User: The target is a cupin type-2 domain-containing protein, with this sequence: MADGGMTVTKFESKSHNNPDEVRSPDKTRVEVVRLPGFTLGRLNMEPGWKWSECVKPVVKTDSCQVSHVGYVVSGTLTVKMNDGTQKTFEPGTSYTIPPGHDAWVEGNERFVCIEVMSAEQFAKPA

The starting binder is an antibody Fv: VH: QVQLQQSDAELVKPGASVKISCKASGYTLTNLFIHWAKQKPEQGLEWIGYIDSEYGITKYNEKFKGKATLTADKSSSTAYMQLNSLTSEDSAVYFCKRTTIKHWGQGTTLTVSS VL: DIQMTQSPASLSVSVGETVTITCRASENVFNFLAWYQQKQGKSPQLLVYAADTLGDGVPSRFSGSGSGTQYSLKINSLQSEDFGSYYCQHTFTAPETFGGGTRLEIK

Predicted starting complex, target first:
């Protein structure tokens, strides 16, 4: 049985337009909302964004080591794993990304996604 | 490259309001986050706040809540800062800039004088 | 709010000398730390971001270092064009406060 153990005991809401925390690496804005039992992030990356150029300087790791579970709201993101596997995510895509990757925004539109739990760690040094 | 062009210097009377503009070129404004800062003569820099025009989100330094109002016009790629109830303490150079890296506007000098 | 304490407030040094300017944050800013140079009457210009990464086109005589709450800007072999004011800024959380500044005078 999946740990299906997410039990929600409180009826609460909060808009990502008024988040609990904002993190802003270069070309990036992460809006963190903390709800009872879990955290959601709305991630915004400008055109020209690349993890190794925009986030790596602050986190100081060779590649992104965060696990991601998310959904693409708009824009297009290419993710390259350290083993060379590569996928491009378009709007309406749900995804998981294990540790050990780089990523970049394609085209001239802002990339926007919603991520579960990983927002606590994104663009934050250990 | 991205350029941020600010409106010309302003001379205004105490109690008035002023609206300073920051026009972005090279990218559409909705793809950028615009921050504002204040610098009085012989003094340091103060962060005022930012705007994300895509969502209409603003965040303000508490010191400037009620004094500054940040807006944007997507169609003209222009961000605005309105300063209300002006006093001589508001006389300063005001800068717009992108998120933390590289590109600052040239500054707009505001003089509040009777 | 995170306070940035910058020192020294001013320096008077000769061309060819090495200068170190420091910023201390009241809380960890996790390398979200930038350094700017400002000439009189001009906008600030980026020198260093992410604590130790040089901005494009910045001479290699500039370097940044530090982590946590302690950060430094170093200028090796000072040149006459390096006079002006220097500021640090954290960009970790709002408000994104600046240090009080350092006026560098060349003699």
């Amino acid at each position: 049985m999946a740990d299906g153990g997410m039990t929600v005991t409180k009826f609460e809401s909060k808009s990502h337009n008024n988040p609990d925390e904002v993190r802003s690496p270069d070309k990036t804005r992460v809006e963190v909302v903390r709800l009872p039992g879990f955290t959601l992030g709305r991630l915004n990356m400008e055109p020209g964004w690349k993890w190794s150029e925009c986030v790596k300087p602050v986190v100081k790791t060779d590649s992104c080591q965060v696990s991601h579970v998310g959904y693409v709201v708009s824009g297009t993101l290419t993710v390259k794993m350290n083993d060379g596997t590569q996928k491009t995510f378009e709007p309406g895509t749900s995804y998981t990304i294990p540790p050990g990757h780089d990523a970049w925004v394609e085209g001239n539109e802002r990339f926007v996604c919603i991520e579960v739990m990983s927002a606590e760690q994104f663009a934050k040094p250990a | 490259q991205v350029q941020l062009q600010q409106s010309d210097a302003e001379l205004v009377k105490p109690g008035a309001s002023v609206k300073i503009s920051c026009k972005a070129s090279g990218y559409t404004l909705t793809n950028l986050f615009i921050h504002w800062a204040k610098q009085k003569p012989e003094q340091g820099l103060e962060w005022i706040g930012y705007i994300d025009s895509e969502y209409g989100i603003t965040k303000y330094n508490e010191k400037f809540k009620g004094k500054a109002t940040l807006t944007a016009d997507k169609s003209s790629s222009t961000a605005y800062m309105q300063l209300n109830s002006l006093t001589s303490e508001d006389s300063a150079v005001y800068f717009c800039k992108r998120t933390t890296i590289k590109h600052w506007g040239q500054g707009t000098t505001l003089t509040v004088s009777s | 709010d995170i306070q940035m304490t910058q020192s020294p407030a001013s320096l008077s040094v000769s061309v060819g000398e090495t200068v170190t300017i420091t910023c201390r944050a009241s809380e960890n800013v996790f390398n979200f730390l930038a350094w700017y140079q400002q000439k009189q009457g001009k906008s600030p210009q980026l020198l260093v971001y992410a604590a130790d990464t040089l901005g494009d086109g910045v001479p290699s005589r500039f370097s940044g270092s530090g982590s946590g709450t302690q950060y430094s800007l170093k200028i090796n072999s000072l040149q006459s064009e390096d006079f002006g004011s220097y500021y640090c800024q954290h960009t970790f959380t709002a408000p994104e406060t600046f240090g009080g500044g350092t006026r560098l005078e060349i003699k």

How does it sit?

Expert: The heavy chain (HC) covers target R29, N44, E46 and R110, with HC F33 in their midst and salt bridges from HC D52 and HC R98. The light chain (LC) rests against target P25, P57, V58 and P125. Numbering is sequential along each chain. All structures and outcomes here are computed predictions, and real binding may differ.

User: What does HC L32D + HC F33Y do?

Expert: HC L32 grazes target E46 and R110, while HC F33 packs against both, plus T28, R29 and N44. The mutant is a large predicted loss, with no reliable pose. The added hydroxyl may crowd a snug site, or the new charge may disturb the loop.

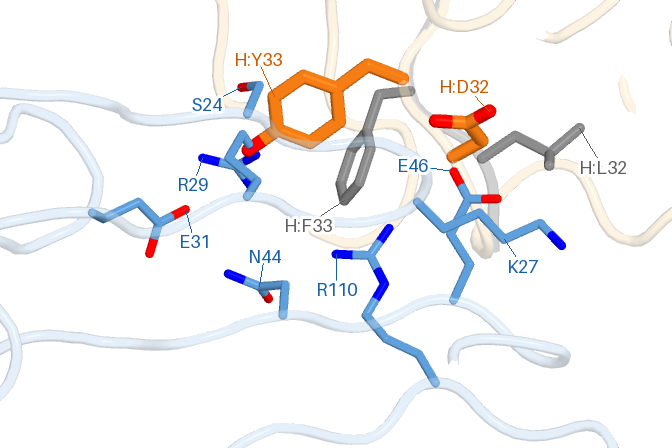
HC L32D + HC F33Y overlaid on the parent pose near target R29, E46 and R110, with old side chains gray, new ones orange and target residues blue. Throughout, dashed lines are the polar contacts of just the one model drawn; a bond that most other predictions lack is treated as absent in the text.

User: And HC D52E + LC Y49M?

Expert: HC D52 forms salt bridges with target R29 and R110, close to the like-charged E31, and LC Y49 lies on target P57. This pair is predicted to destabilize the complex severely, leaving its arrangement uncertain. A longer acid might overshoot the arginines, though losing the LC ring could also matter.

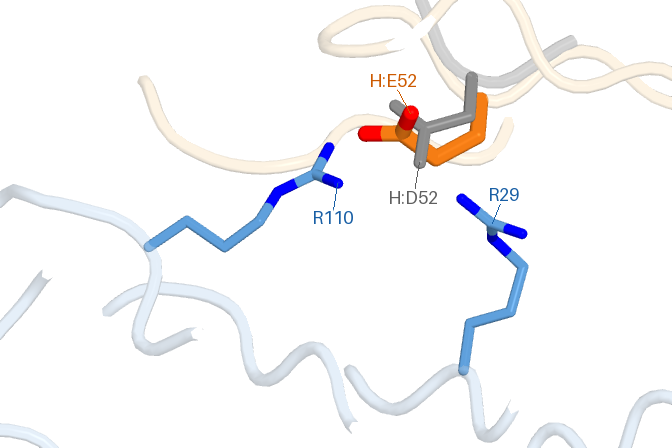
HC D52E overlaid on the parent pose, with target R29 and R110.

User: What about HC L32M + HC Y55N + HC T99L + LC F92R?

Expert: HC Y55 packs against target R42 and hydrogen-bonds to N44. The others make only glancing contact: HC L32 with target E46 and R110, HC T99 with P25, D26 and E46, and LC F92 with V22. The result is a large predicted loss without a dependable pose. Removing the HC Y55 ring is one plausible cause among several.

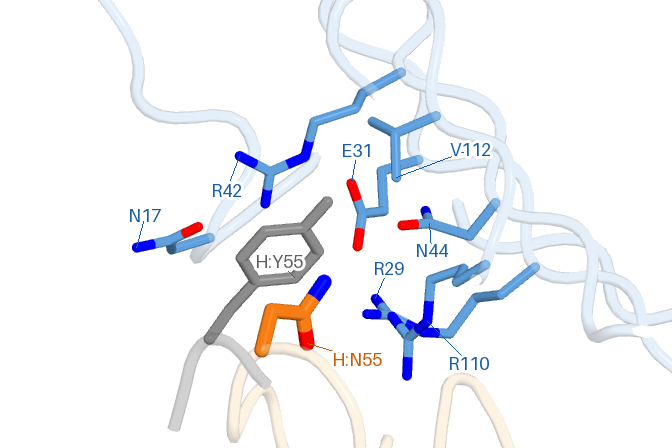
HC Y55N overlaid on the parent pose, with target N17, R42 and N44.

User: How does HC Y55H fare?

Expert: It replaces that same tyrosine on target R42 and N44, and predicted binding is essentially unchanged. Histidine keeps both interactions, and its backbone hydrogen-bonds to target N17. Either polar ring seems to serve, but the parent sequence keeps tyrosine.

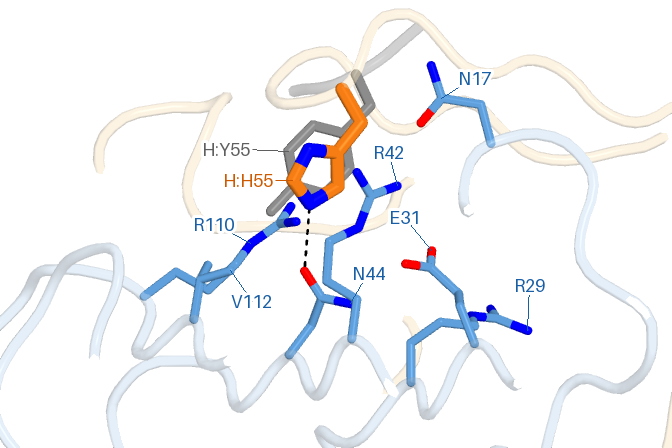
HC Y55H with target N17, R42 and N44.

User: What happens with HC F33Q + HC I57D + HC R98H + LC A50Y?

Expert: HC F33 fills the central patch, HC I57 touches target N17, and HC R98 pairs with target E46. LC A50 sits against target P57 and V58, its backbone bonded to K60. A large predicted loss follows, and no pose is trustworthy. Giving up a central ring and a salt bridge while enlarging a small residue could hurt in several ways.

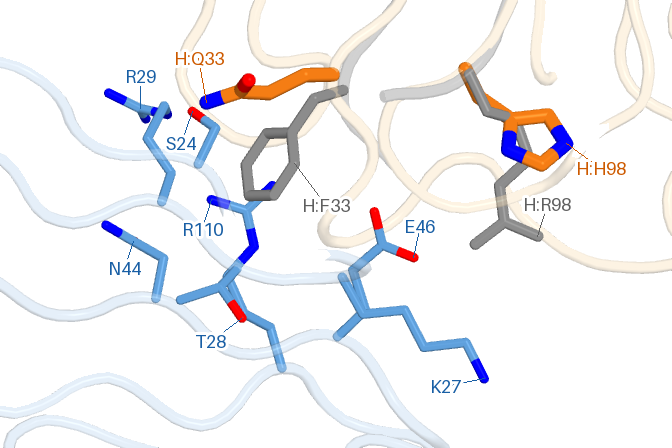
HC F33Q + HC R98H overlaid on the parent pose, with target R29, N44, E46 and R110.

User: And HC D52T + HC I57L?

Expert: HC D52 bridges target R29 and R110, and HC I57 leans on N17. The mutant is predicted to destabilize the complex greatly, with no convincing placement. Threonine cannot form those salt bridges, which is a likely cause, although the leucine's effect is not separated.

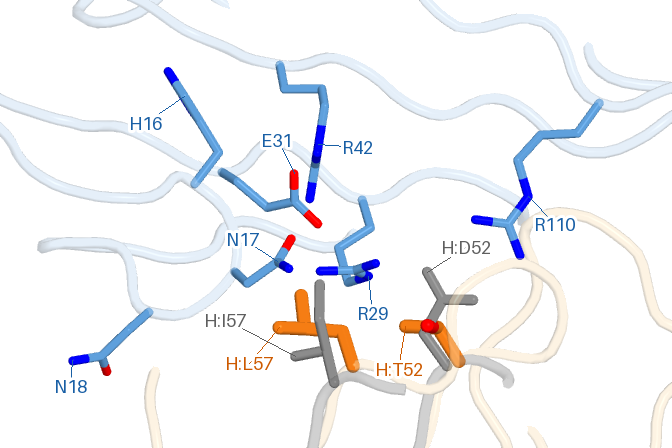
HC D52T + HC I57L overlaid on the parent pose, with target N17, R29 and R110.

User: What does LC F30M do?

Expert: LC F30 packs against target K124 and P125. The prediction hardly moves. Methionine retains only the proline contact, suggesting that a flexible hydrophobic side chain suffices here. The parent sequence stays the same.

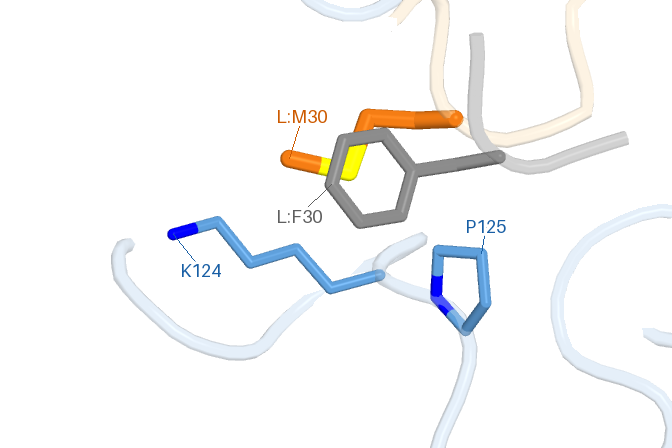
LC F30M with target K124 and P125.

User: How about HC N31T + HC L32F + LC F32V + LC Y49W?

Expert: HC N31 touches target P47 and hydrogen-bonds to the backbone of N108 and R110, while HC L32 brushes E46 and R110. LC F32 covers target S24, P25 and V58, and LC Y49 meets P57. Together they give a large predicted loss and an unresolved pose. Valine may cover too little, or the bulkier rings may not fit.

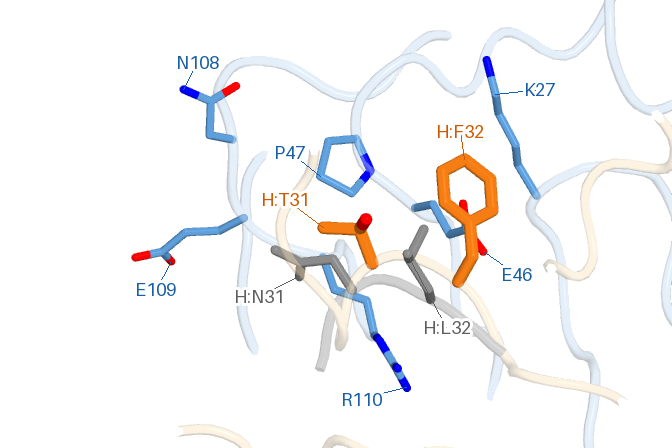
HC N31T + HC L32F overlaid on the parent pose, with target P47, N108 and R110.

User: What about HC T99Q?

Expert: HC T99 only skims target P25, D26 and E46. This mutation is a predicted gain and enters the parent sequence. Glutamine packs against target S24 and hydrogen-bonds to the backbone of P25 and T28. Its longer reach probably lets the amide engage a loop that threonine could not, even though HC N31 loses its bonds to target N108 and R110.

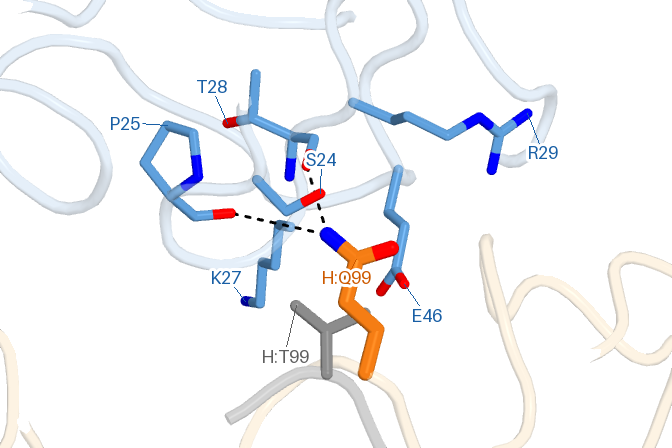
HC T99Q with target S24, P25 and T28.

User: And HC E54D + LC Y49L?

Expert: HC E54 rests against target R110, and LC Y49 now touches target P57 only lightly. The pair is predicted to destabilize the complex sharply. Aspartate gains a salt bridge to R110, while leucine makes no lasting target contact. These contacts do not explain so large a drop, but they show that an added salt bridge is no guarantee.

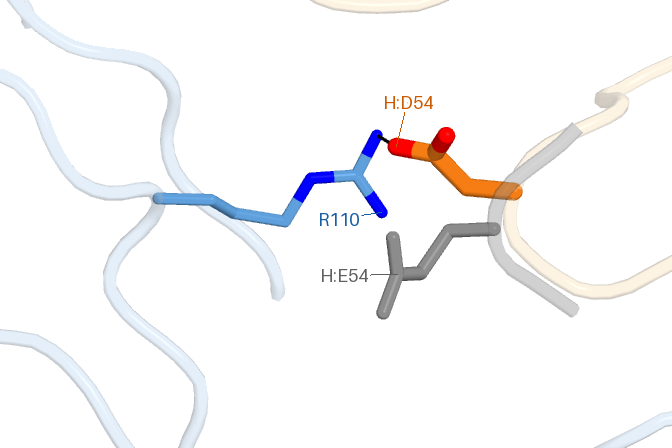
HC E54D with target R110.

User: What do HC I101G + LC F32Y do?

Expert: HC I101 has no steady contact, while LC F32 lies against target R23, S24, P25 and V58. They are predicted to stabilize the complex, and both are carried forward. Tyrosine keeps that packing, apart from R23, and adds a hydrogen bond to the backbone of target A123. Its hydroxyl may be responsible, but glycine, though it stays off the target, could help by reshaping its loop.

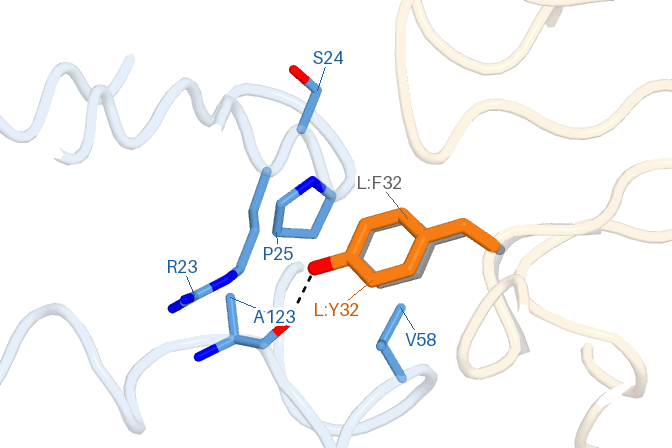
LC F32Y with target S24, P25, V58 and A123.

User: How does LC A94E fare?

Expert: LC A94 makes no persistent target contact. There is no clear predicted change, so alanine stays in the parent sequence. Glutamate forms a salt bridge with target R29, and HC K59 picks up a hydrogen bond to target N18. The cost of shedding water from the charges may offset the new pairing.

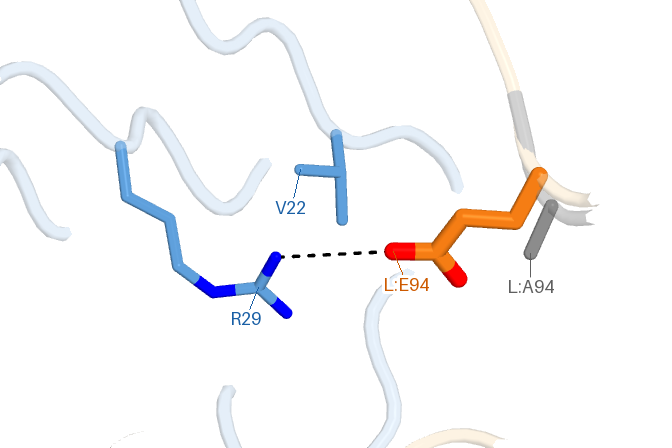
LC A94E with target V22 and R29.

User: What about HC L29H + HC F33E + HC R98K + HC Q99H?

Expert: HC L29 is off the interface. HC F33 packs against target R29, E46 and R110, HC R98 pairs with E46, and HC Q99 bonds to the backbone of S24, P25 and T28. The predicted loss is large, and the pose becomes unreliable. An acid beside target E46 could be repelled, but the other mutations may share the blame.

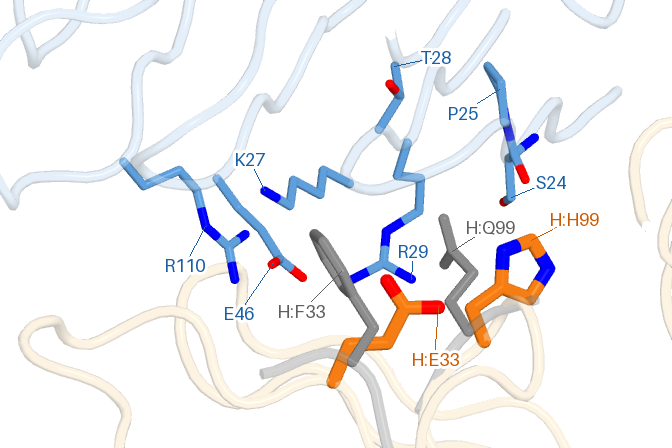
HC F33E + HC Q99H overlaid on the parent pose, with target P25, T28, R29 and E46.

User: And HC T100S?

Expert: HC T100 packs against target D26. Predicted binding stays about level, and threonine is retained. Serine makes only faint contact with D26, so the methyl group seems to contribute little.

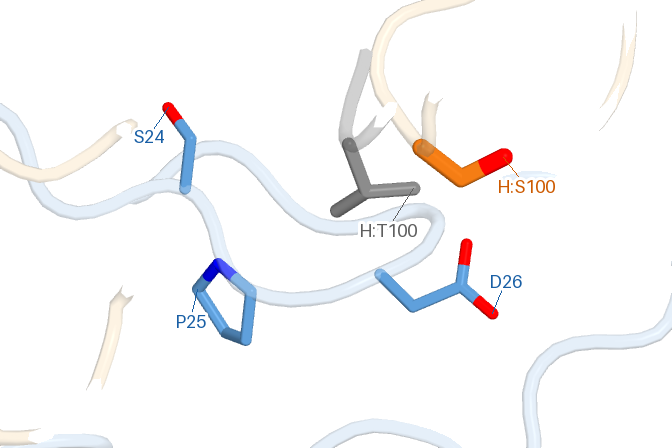
HC T100S with target S24, P25 and D26.

User: What happens with HC E54L + HC K102R + LC A94E + LC P95T?

Expert: HC E54 lies against target R110, HC K102 forms a salt bridge with target D26, and neither LC residue has a steady contact. The combination brings a predicted gain and becomes the parent sequence.

HC L54 still packs on R110, and HC R102 keeps the D26 bridge despite nearing target K27. LC E94 meets target V22 and pairs with R29, while LC T95 stays clear. Elsewhere, HC Y27 packs on target P47, HC Y55 packs on N44 and LC Y49 bonds to the E53 backbone, but LC A50 loses its bond to K60. Since LC A94E alone is neutral, the benefit probably comes from the other mutations or their interplay.

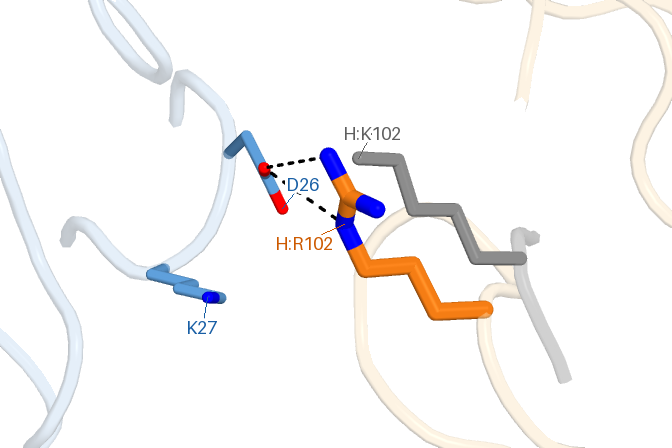
HC K102R with target D26 and K27.

User: What does HC R102L do?

Expert: HC R102 pairs with target D26, near the positive K27. This mutation is predicted to destabilize the complex and is dropped. Leucine loses touch with the target, and the bonds from LC Y49 to target E53 and LC E94 to target R29 disappear, although HC Q99 gains one to R29. Pairing with D26 apparently outweighs any repulsion from K27.

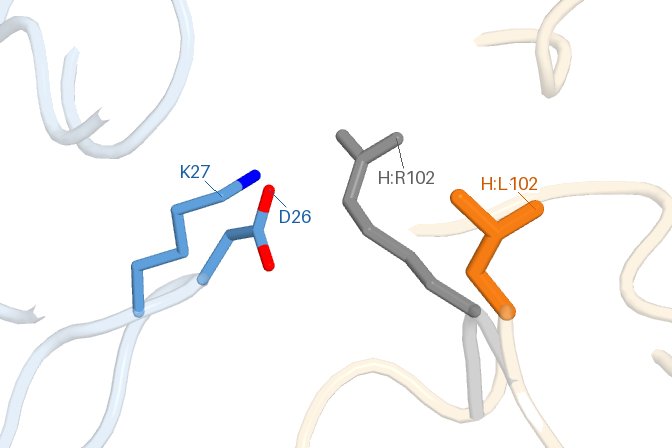
HC R102L with target D26 and K27.

User: And LC N31G?

Expert: LC N31 packs against target V58 and hydrogen-bonds to its backbone. The predicted effect is negligible, so asparagine remains. Glycine scarcely reaches V58, suggesting that this bond is dispensable.

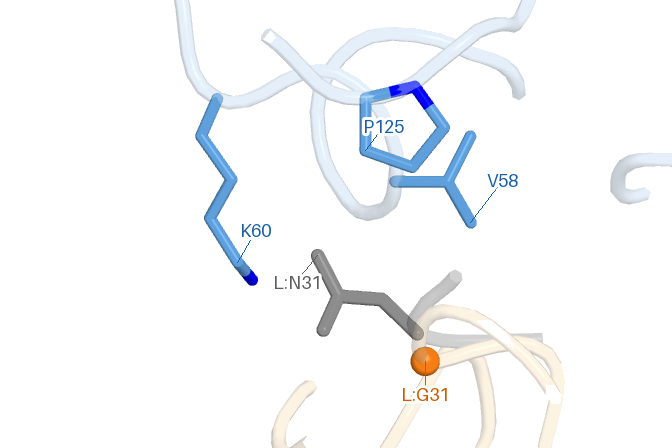
LC N31G with target V58, K60 and P125.

User: Which design comes out best overall?

Expert: The one carrying HC E54L + HC T99Q + HC I101G + HC K102R + LC F32Y + LC A94E + LC P95T. It is a large predicted gain over the start, with a confidently modelled interface in which HC N31 again bonds to the target backbone.

Its sequence is: VH: QVQLQQSDAELVKPGASVKISCKASGYTLTNLFIHWAKQKPEQGLEWIGYIDSLYGITKYNEKFKGKATLTADKSSSTAYMQLNSLTSEDSAVYFCKRQTGRHWGQGTTLTVSS VL: DIQMTQSPASLSVSVGETVTITCRASENVFNYLAWYQQKQGKSPQLLVYAADTLGDGVPSRFSGSGSGTQYSLKINSLQSEDFGSYYCQHTFTETETFGGGTRLEIK

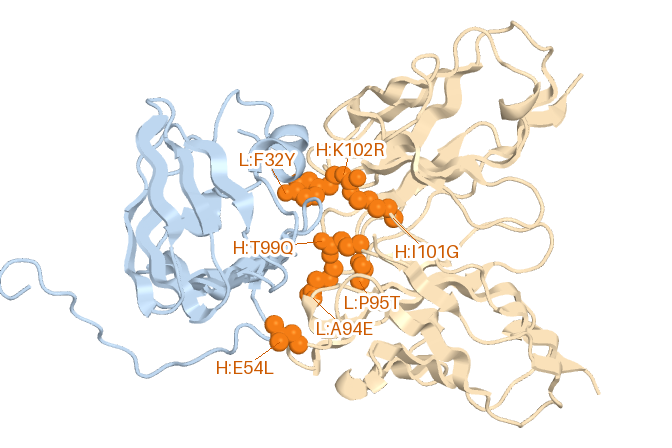
The whole final complex, with the target pale blue, the binder pale orange and side chains that differ from the start as orange spheres.

User: What does this target want from a binder?

Expert: The predictions favor a long polar side chain, glutamine, at HC 99 to reach the backbone of target P25 and T28, and a positive charge at HC 102 facing target D26. The best design also has tyrosine at LC 32, covering target P25 and V58 and bonding to A123.

They favor keeping HC F33 in the central patch, HC D52 by target R110, HC R98 opposite target E46 and LC Y49 on target P57. Every mutant altering these is a large predicted loss, though always with other mutations present. HC 55 accepts tyrosine or histidine, and LC 30, LC 31 and HC 100 tolerate the replacements tried.

Avoid trading the HC 102 charge for a hydrophobic side chain, changing several central contacts at once, or assuming that another salt bridge will improve predicted binding.